# Designing an antibody Fv against HisIE

The target was the histidine biosynthesis bifunctional protein HisIE from Lentilactobacillus, possibly a single domain of it.

Target (residues named without a prefix): MVPTIVVDDKTDQVLMMAYVNEESYQLSLKTMQTWFWSRSRKELWHKGETSGNTQQIVAIQIDCDEDTLLMRVIPAGPACHTGHTSCFYRTVVDKNQEE

Starting Fv (heavy chain H: and light chain L:, each numbered sequentially): VH: DVQLQESGPSLVKPSQTLSLTCSVTGDSISRGAWSWIRKFPGNRLEYMGFVNFFGLTGYNPSLKSRISITRDTSKNQYYLDLNSVTTEDTATYYCANTLGDYWGQGTLVTVSA VL: DIVLTQSPATLSVTPGNSVSLSCRASQSASKLLHWYQQKSHESPRLLIKYASTLHSGIPSRFSGSGSGTDFTLSINSVETEDFGMYFCQQFGSDIDTFGGGTKLEIK

Computed backbone of the complex, before any changes:
């Protein structure tokens, strides 16, 4: 099971991170939509199945030591269940932010 | 609207290659993944295989020595070739996307001497 | 391969009554199961995705339930347009398989 970064192919924005196992990877390749393994639910997860916010895969890359995937996608809608385009919408620190 | 349409011969002789074309309109086959399914007399459905955007294929193991699924993105078409057919390959052949929400009308192919 | 066994093979029903169609898998398919309707001379029509998700445009009288090996398609208050064949399809293994179908007929 490997972490997978999901990136908007048009904007280069990182949308989310989730985990992929062999089964979800093969389903992703078969459907060209993102499929993950939910660690909390211990089940396969088709992103956007209920919401309609599916993610069409256009490229899959692997990192240099082959333990992390990057998927470039065309999203049908927000990646985050909160409604945000990206799950990375909260800033912990940023040297460019002013008080 | 996405539409799929099968075309090809309705009659093929045993030992020949069955060749079918799926023409796709309303979407590009350069995206997504595309499959062939057949329905035998007696209403039994069989998943034959798929081809995805990367050109990766997945075939039914019972067919893997005889089947080829290819595509031509410039024509927005994908193809089925089934080699060495017998009368047991007589079926209605459907093209469909792998999500299952778009299907062609189906084409009956009879394998007969 | 996962074998899908649909029962009953034929189900006769008076319009207005409710029915349930069974699909059993020889080994777990998780929730990776679709239901289709196919009327005479038509292509399959997707009804239920991933065991329980109603496909867009399908009437709410259709519902799906189950996980693992036992799956059910339910039709509440059957209408005359609902008669035809119903198939389940699994994709929880390397190769998809279909059930043998249930024919839903009047009476």
């Amino acid at each position: 099971m490997v972490p997978t970064i999901v990136v908007d192919d048009k904007t280069d924005q990182v949308l989310m991170m989730a985990y992929v196992n062999e089964e979800s990877y093969q389903l992703s390749l078969k459907t060209m939509q993102t499929w993950f393994w939910s660690r909390s639910r211990k089940e396969l997860w088709h992103k956007g199945e209920t919401s309609g916010n599916t993610q069409q895969i256009v490229a899959i890359q692997i990192d240099c030591d082959e333990d992390t995937l990057l998927m470039r996608v065309i999203p049908a809608g927000p990646a985050c269940h909160t409604g945000h385009t990206s799950c990375f919408y909260r800033t912990v620190v940023d040297k460019n932010q002013e008080e | 609207d996405v539409q799929l349409q099968e075309s090809g011969p309705s009659l093929v002789k045993p030992s020949q290659t069955l060749s079918l074309t799926c023409s796709v309109t309303g979407d590009s086959i350069s995206r997504g993944a595309w499959s062939w399914i057949r329905k035998f007399p007696g209403n039994r459905l069989e998943y034959m295989g798929f081809v995805n955007f990367f050109g990766l294929t997945g075939y039914n193991p019972s067919l893997k020595s005889r089947i080829s699924i290819t595509r031509d993105t410039s024509k927005n078409q994908y193809y089925l070739d089934l080699n060495s057919v017998t009368t047991e390959d007589t079926a209605t052949y459907y093209c469909a996307n792998t999500l299952g929400d778009y299907w062609g009308q189906g084409t009956l192919v009879t394998v007969s001497a | 391969d996962i074998v899908l066994t649909q029962s009953p093979a034929t189900l006769s029903v008076t319009p207005g009554n409710s029915v349930s169609l069974s699909c059993r898998a020889s080994q777990s398919a998780s929730k990776l199961l679709h239901w289709y309707q196919q009327k005479s001379h038509e292509s399959p029509r997707l009804l239920i995705k991933y065991a329980s998700t109603l496909h867009s445009g399908i009437p709410s009288r259709f519902s799906g339930s189950g996980s693992g090996t036992d799956f059910t398609l339910s039709i509440n208050s059957v209408e005359t347009e609902d008669f035809g064949m119903y198939f389940c399809q699994q994709f929880g293994s390397d190769i998809d398989t279909f059930g043998g179908g249930t024919k839903l007929e009047i009476k």

All structures and binding effects described here were predicted by computation, not measured.

Trial 1. H:Leu56Ile changed a CDR-H2 leucine that rested against Leu29, in a target helix. For the binder carrying it, predicted association was favored over the starting design, and it became the running best. Isoleucine also lay against Leu29. Its branching may have fitted better, but the contacts alone did not explain the gain.

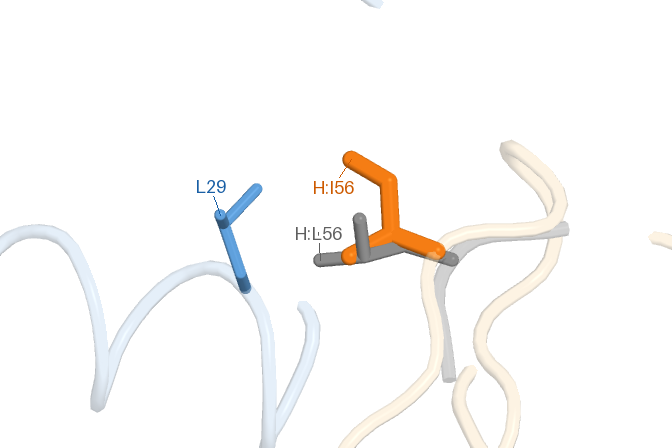
H:Leu56Ile beside target Leu29, with the old side chain in gray, the new one in orange and target residues in blue. Throughout, dashed lines are the polar contacts of just the one model drawn; the description keeps to bonds found in a majority of the models.

Trial 2. H:Phe54Arg replaced a CDR-H2 ring that covered Leu29, Met32, Ile57, Val58, Ala59 and Ile60. The prediction was a large regression from the running best, and the replacement was dropped. The variant could not be placed reliably on the target. A charged side chain was probably a poor match for this hydrophobic patch.

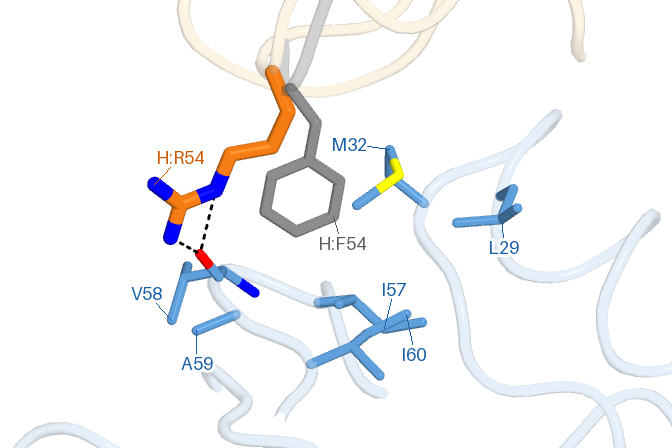
H:Phe54Arg with target Leu29, Met32 and Ile57 to Ile60.

Trial 3. L:Lys31His altered a CDR-L1 lysine with no consistent target contact. As far as predicted binding went, it was about neutral and was not adopted. The histidine hydrogen-bonded to Glu49, and new hydrogen bonds linked L:Tyr50 to His46 and the H:Arg31 backbone to Gln56. Losses may have offset these: L:Thr53 gave up its bond to Glu49, H:Phe53 left Val58, and L:Phe91 left Leu27.

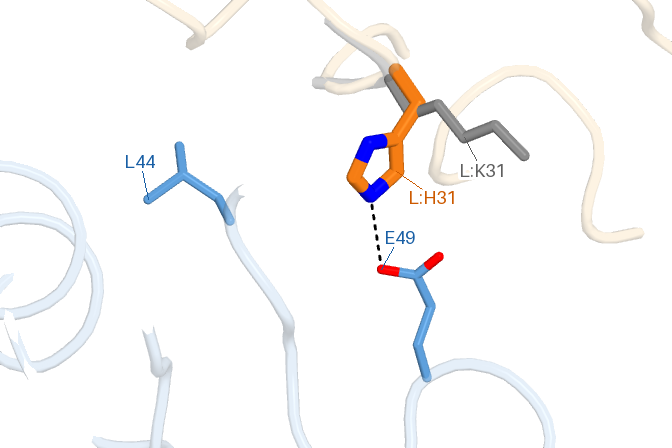
L:Lys31His with target Leu44 and Glu49.

Trial 4. H:Gly32Ile added a side chain where a CDR-H1 glycine had grazed Met32 and Gln56. Computed affinity roughly matched the running best, which stayed in place. Isoleucine only brushed Met32, while H:Phe53 lost Val58 and H:Phe54 lost Ile60. The added bulk apparently found nothing useful to fill.

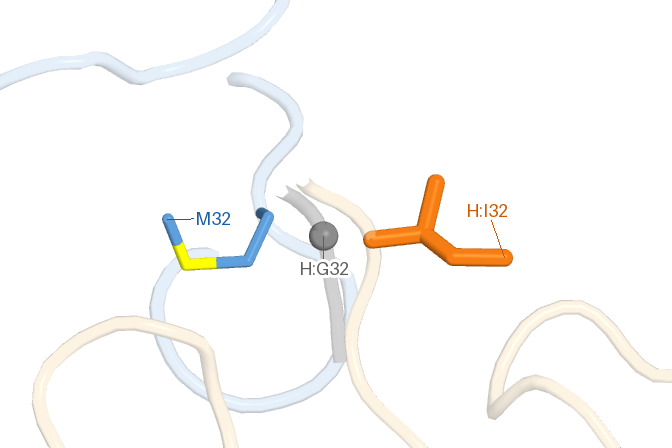
H:Gly32Ile near target Met32.

Trial 5. H:Gly32Arg changed the same glycine at the fringe of Met32 and Gln56. The consequence for modelled complex formation was a loss, so glycine stayed. Arginine scarcely met Met32, and the H:Arg31 backbone gained a hydrogen bond to Gln56. These contacts did not explain the loss, though the tolerance of isoleucine pointed to arginine's charge or length.

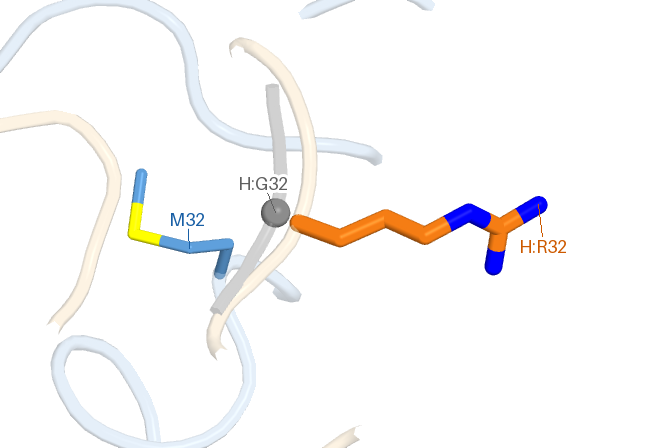
H:Gly32Arg near target Met32.

Trial 6. L:Leu32Gly/L:Thr53Asn/L:Asp96Phe spanned all three light-chain CDRs. The leucine had contacted Leu27 and Trp35, the threonine had hydrogen-bonded to Glu49, and the aspartate had formed a salt bridge with Lys30. The outcome was a large loss of predicted binding, and the set was discarded. No dependable bound structure emerged. Removing both hydrophobic packing and a charge pair was a plausible cause, but the individual effects could not be separated.

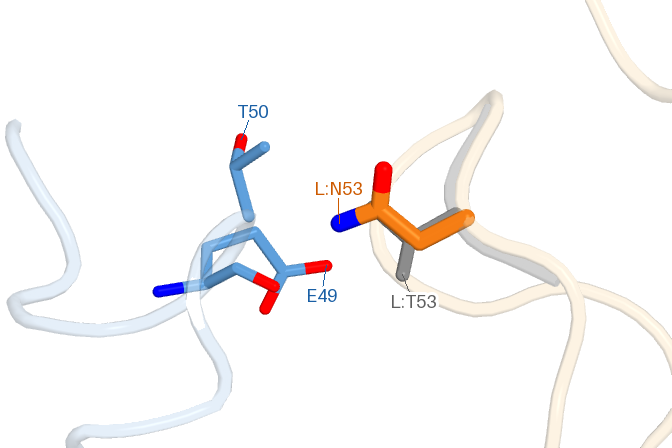
L:Thr53Asn with target Glu49 and Thr50, the variant overlaid on the earlier design's pose.

Trial 7. L:Ser93Pro replaced a CDR-L3 serine that made no lasting contact with the target. With proline, predicted association was favored over the running best, and the replacement was carried forward. Proline sat against Glu23 and Leu27 on the helix, L:Phe91 reached Lys30 and Thr31, and L:Lys49 reached Glu49. H:Phe54 lost Ile60, and L:Thr53 lost its hydrogen bond to Glu49. Proline likely supplied nonpolar surface and may have stiffened the loop against the helix.

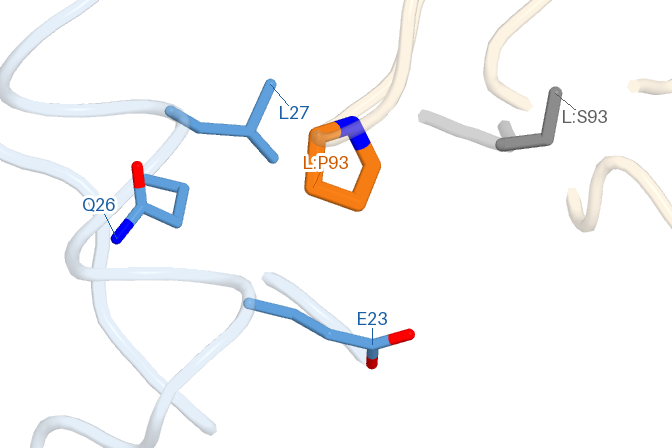
L:Ser93Pro with target Glu23, Gln26 and Leu27, the old binder overlaid on the new pose.

Trial 8. H:Phe54Met substituted a flexible side chain for the ring lying on Leu29, Met32, Ile57, Val58 and Ala59. It registered as a predicted regression from the running best and was not kept. Methionine held only Met32 and Ala59, although neighboring H:Phe53 picked up Ile57. Hydrophobicity alone seemed insufficient without the ring's broad face.

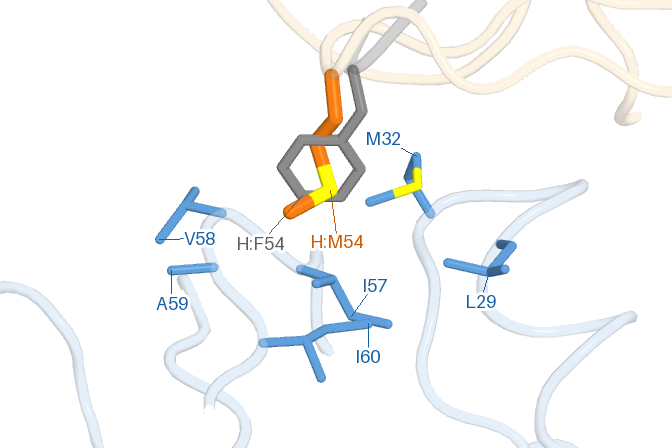
H:Phe54Met with target Leu29, Met32 and Ile57 to Ile60.

Trial 9. H:Phe54Leu/L:Thr53Arg/L:Pro93Leu changed that same ring, a threonine skimming Glu49, and the proline on Glu23 and Leu27. For predicted binding, the combination was strongly detrimental, and it was dropped. H:Leu54 retained only Met32, with H:Phe53 taking up Ile57. L:Arg53 lay against Glu49 and hydrogen-bonded to its backbone, while L:Lys49 lost that partner. L:Leu93 merely grazed Glu23 and Leu44, and the backbones of L:Gly92 and L:Asp94 lost their hydrogen bonds to Lys30. Both reduced hydrophobic coverage and a disturbed CDR-L3 may have contributed.

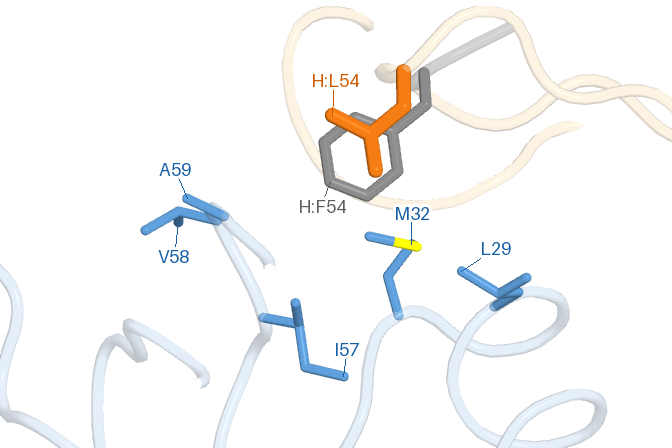
H:Phe54Leu with target Leu29, Met32 and Ile57 to Ala59.

Trial 10. L:Asp96Gln removed the charge from the CDR-L3 residue salt-bridged to Lys30. Computed affinity decreased sharply relative to the running best, so aspartate stayed. Glutamine touched Lys30 but could not pair with its charge. H:Thr98 also lost its hydrogen bond to the Lys30 backbone, and L:Lys49 left Glu49. Regained contacts from H:Phe54 to Ile60 and L:Thr53 to Glu49 apparently could not make up for the salt bridge.

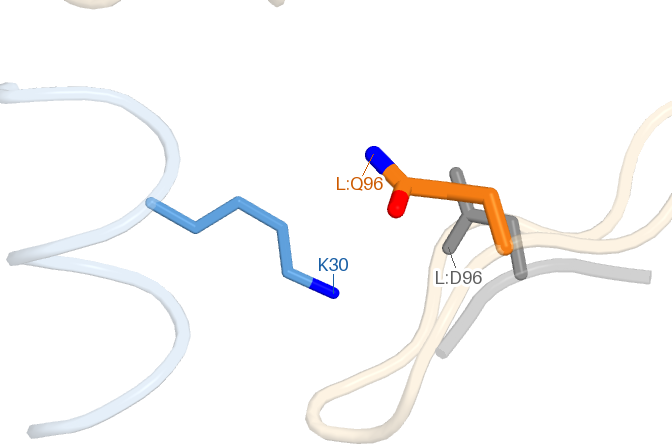
L:Asp96Gln beside target Lys30.

Trial 11. H:Phe54Leu, now alone, replaced the ring spanning Leu29, Met32 and the Ile57 to Ala59 strand. Its effect on modelled complex formation was a loss, and phenylalanine was retained. Leucine again touched only Met32, and H:Phe53 gained Ile57. Like methionine, it probably covered too little of the patch. The steeper drop in trial 9 suggested that one or both light-chain replacements there had added a cost.

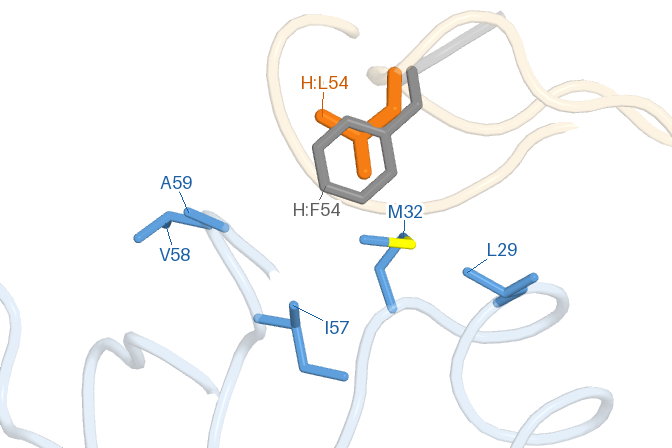
H:Phe54Leu alone, with target Leu29, Met32 and Ile57 to Ala59.

Trial 12. L:Asp96Ser put a small, neutral side chain in place of the aspartate paired with Lys30. The outcome was a large loss of predicted binding, leaving the running best unchanged. Serine hardly reached Lys30. Surrounding contacts shifted much as with glutamine, including loss of the H:Thr98 hydrogen bond, and L:Phe91 also left Leu27. Similar results from two polar residues of different sizes implied that the negative charge mattered.

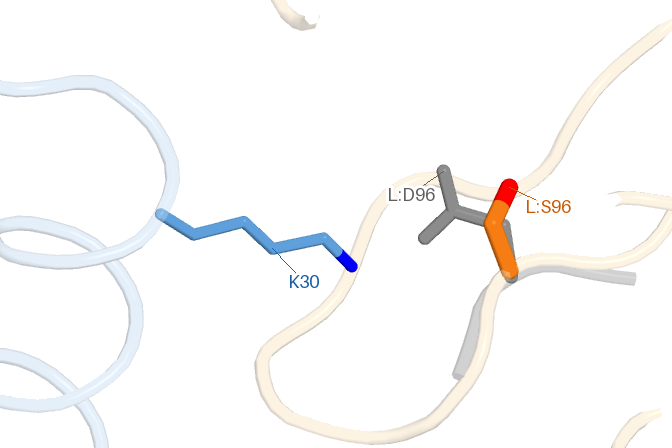
L:Asp96Ser beside target Lys30.

Trial 13. L:Lys31His/L:Phe91Leu/L:Asp94Thr changed a lysine with no regular target partner, a CDR-L3 ring on Leu27, Lys30 and Thr31, and an aspartate whose backbone hydrogen-bonded to Lys30. For this binder, predicted association was favored over the running best, and all three replacements were kept. L:His31 hydrogen-bonded to Glu49, L:Leu91 settled against Trp35, and L:Thr94 only brushed Lys30. Hydrogen bonds also formed from L:Ser30 to Glu43 and L:Tyr50 to His46, and L:Leu32 met Leu44. Meanwhile H:Phe54 lost Ala59, L:Lys49 lost Glu49, and L:Pro93 lost Leu27. The light chain appeared to trade helix contacts for a better fit on the strands. No single replacement could be credited, and histidine alone had been about neutral in an earlier background.

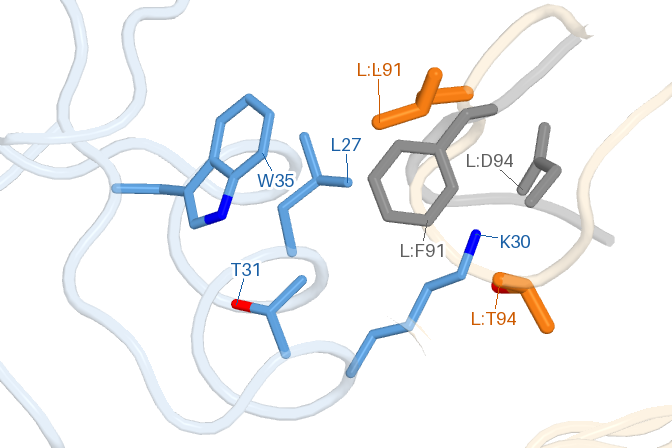
L:Phe91Leu/L:Asp94Thr with target Leu27, Lys30, Thr31 and Trp35.

Trial 14. L:Tyr50Lys replaced a CDR-L2 tyrosine that lay against Trp35, His46 and Glu49 and hydrogen-bonded to His46. The computed result was a large regression from the running best, so tyrosine stayed. Lysine contacted only Glu49. Although L:Lys49 gained a salt bridge to Glu49, the hydrogen bonds from L:Ser30 to Glu43 and L:His31 to Glu49 disappeared. The ring had probably both covered the strand surface and helped position CDR-L1.

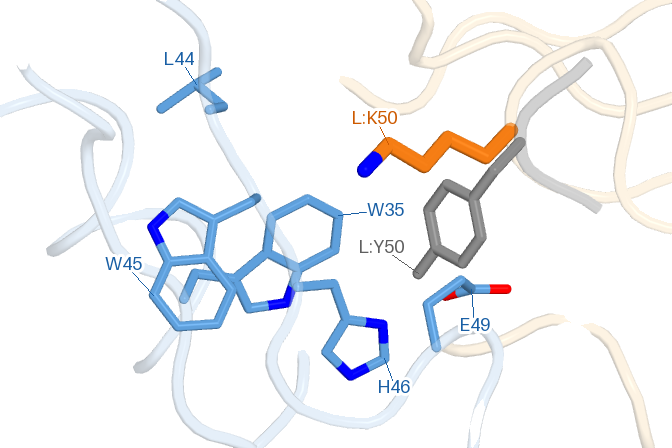
L:Tyr50Lys with target Trp35, Leu44, Trp45, His46 and Glu49.

Trial 15. L:Ile95Tyr enlarged a CDR-L3 residue in glancing contact with Lys30. As far as predicted binding went, it was about neutral and was not carried forward. Tyrosine touched Lys30 just as lightly, suggesting that this side chain contributed little to the interface.

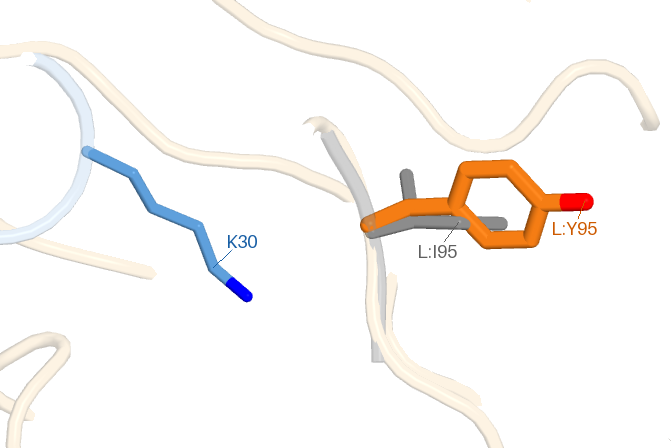
L:Ile95Tyr near target Lys30.

The overall best design came from trial 13 and carried H:Leu56Ile/L:Lys31His/L:Phe91Leu/L:Ser93Pro/L:Asp94Thr. It was predicted to bind far better than the starting design, with a confidently modelled interface.

Final Fv: VH: DVQLQESGPSLVKPSQTLSLTCSVTGDSISRGAWSWIRKFPGNRLEYMGFVNFFGITGYNPSLKSRISITRDTSKNQYYLDLNSVTTEDTATYYCANTLGDYWGQGTLVTVSA VL: DIVLTQSPATLSVTPGNSVSLSCRASQSASHLLHWYQQKSHESPRLLIKYASTLHSGIPSRFSGSGSGTDFTLSINSVETEDFGMYFCQQLGPTIDTFGGGTKLEIK

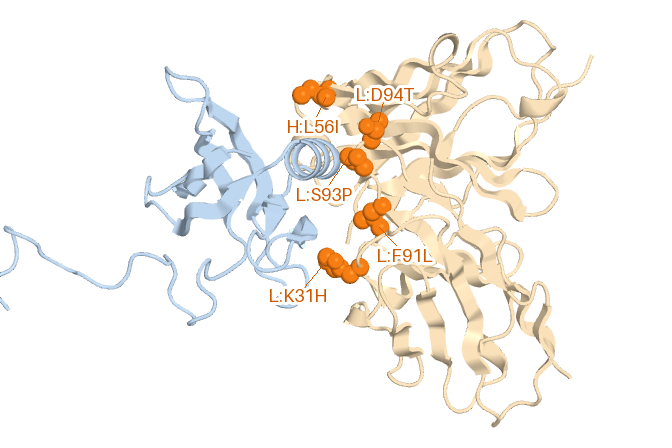
The whole final complex, with the target in pale blue, the binder in pale orange and side chains that differ from the start as orange spheres.

Against this target, the predictions favored three anchors. H:Phe54 supplied a broad aromatic ring over Met32, Ile57 and Val58. L:Asp96 supplied a negative charge for Lys30, which was also held by H:Phe50, H:Thr98 and the L:Gly92 backbone. L:Tyr50 supplied a hydrogen-bonding aromatic side chain against Trp35, His46 and Glu49. Around these, the predictions preferred branched, nonpolar H:Ile56 on Leu29, rigid L:Pro93 in CDR-L3, and L:His31, L:Leu91 and L:Thr94 as a set.

They disfavored aliphatic or positively charged substitutes for H:Phe54, neutral substitutes for L:Asp96, lysine in place of L:Tyr50, and arginine in place of H:Gly32. Extra uncharged bulk at the fringe positions H:Gly32 and L:Ile95 brought no predicted benefit.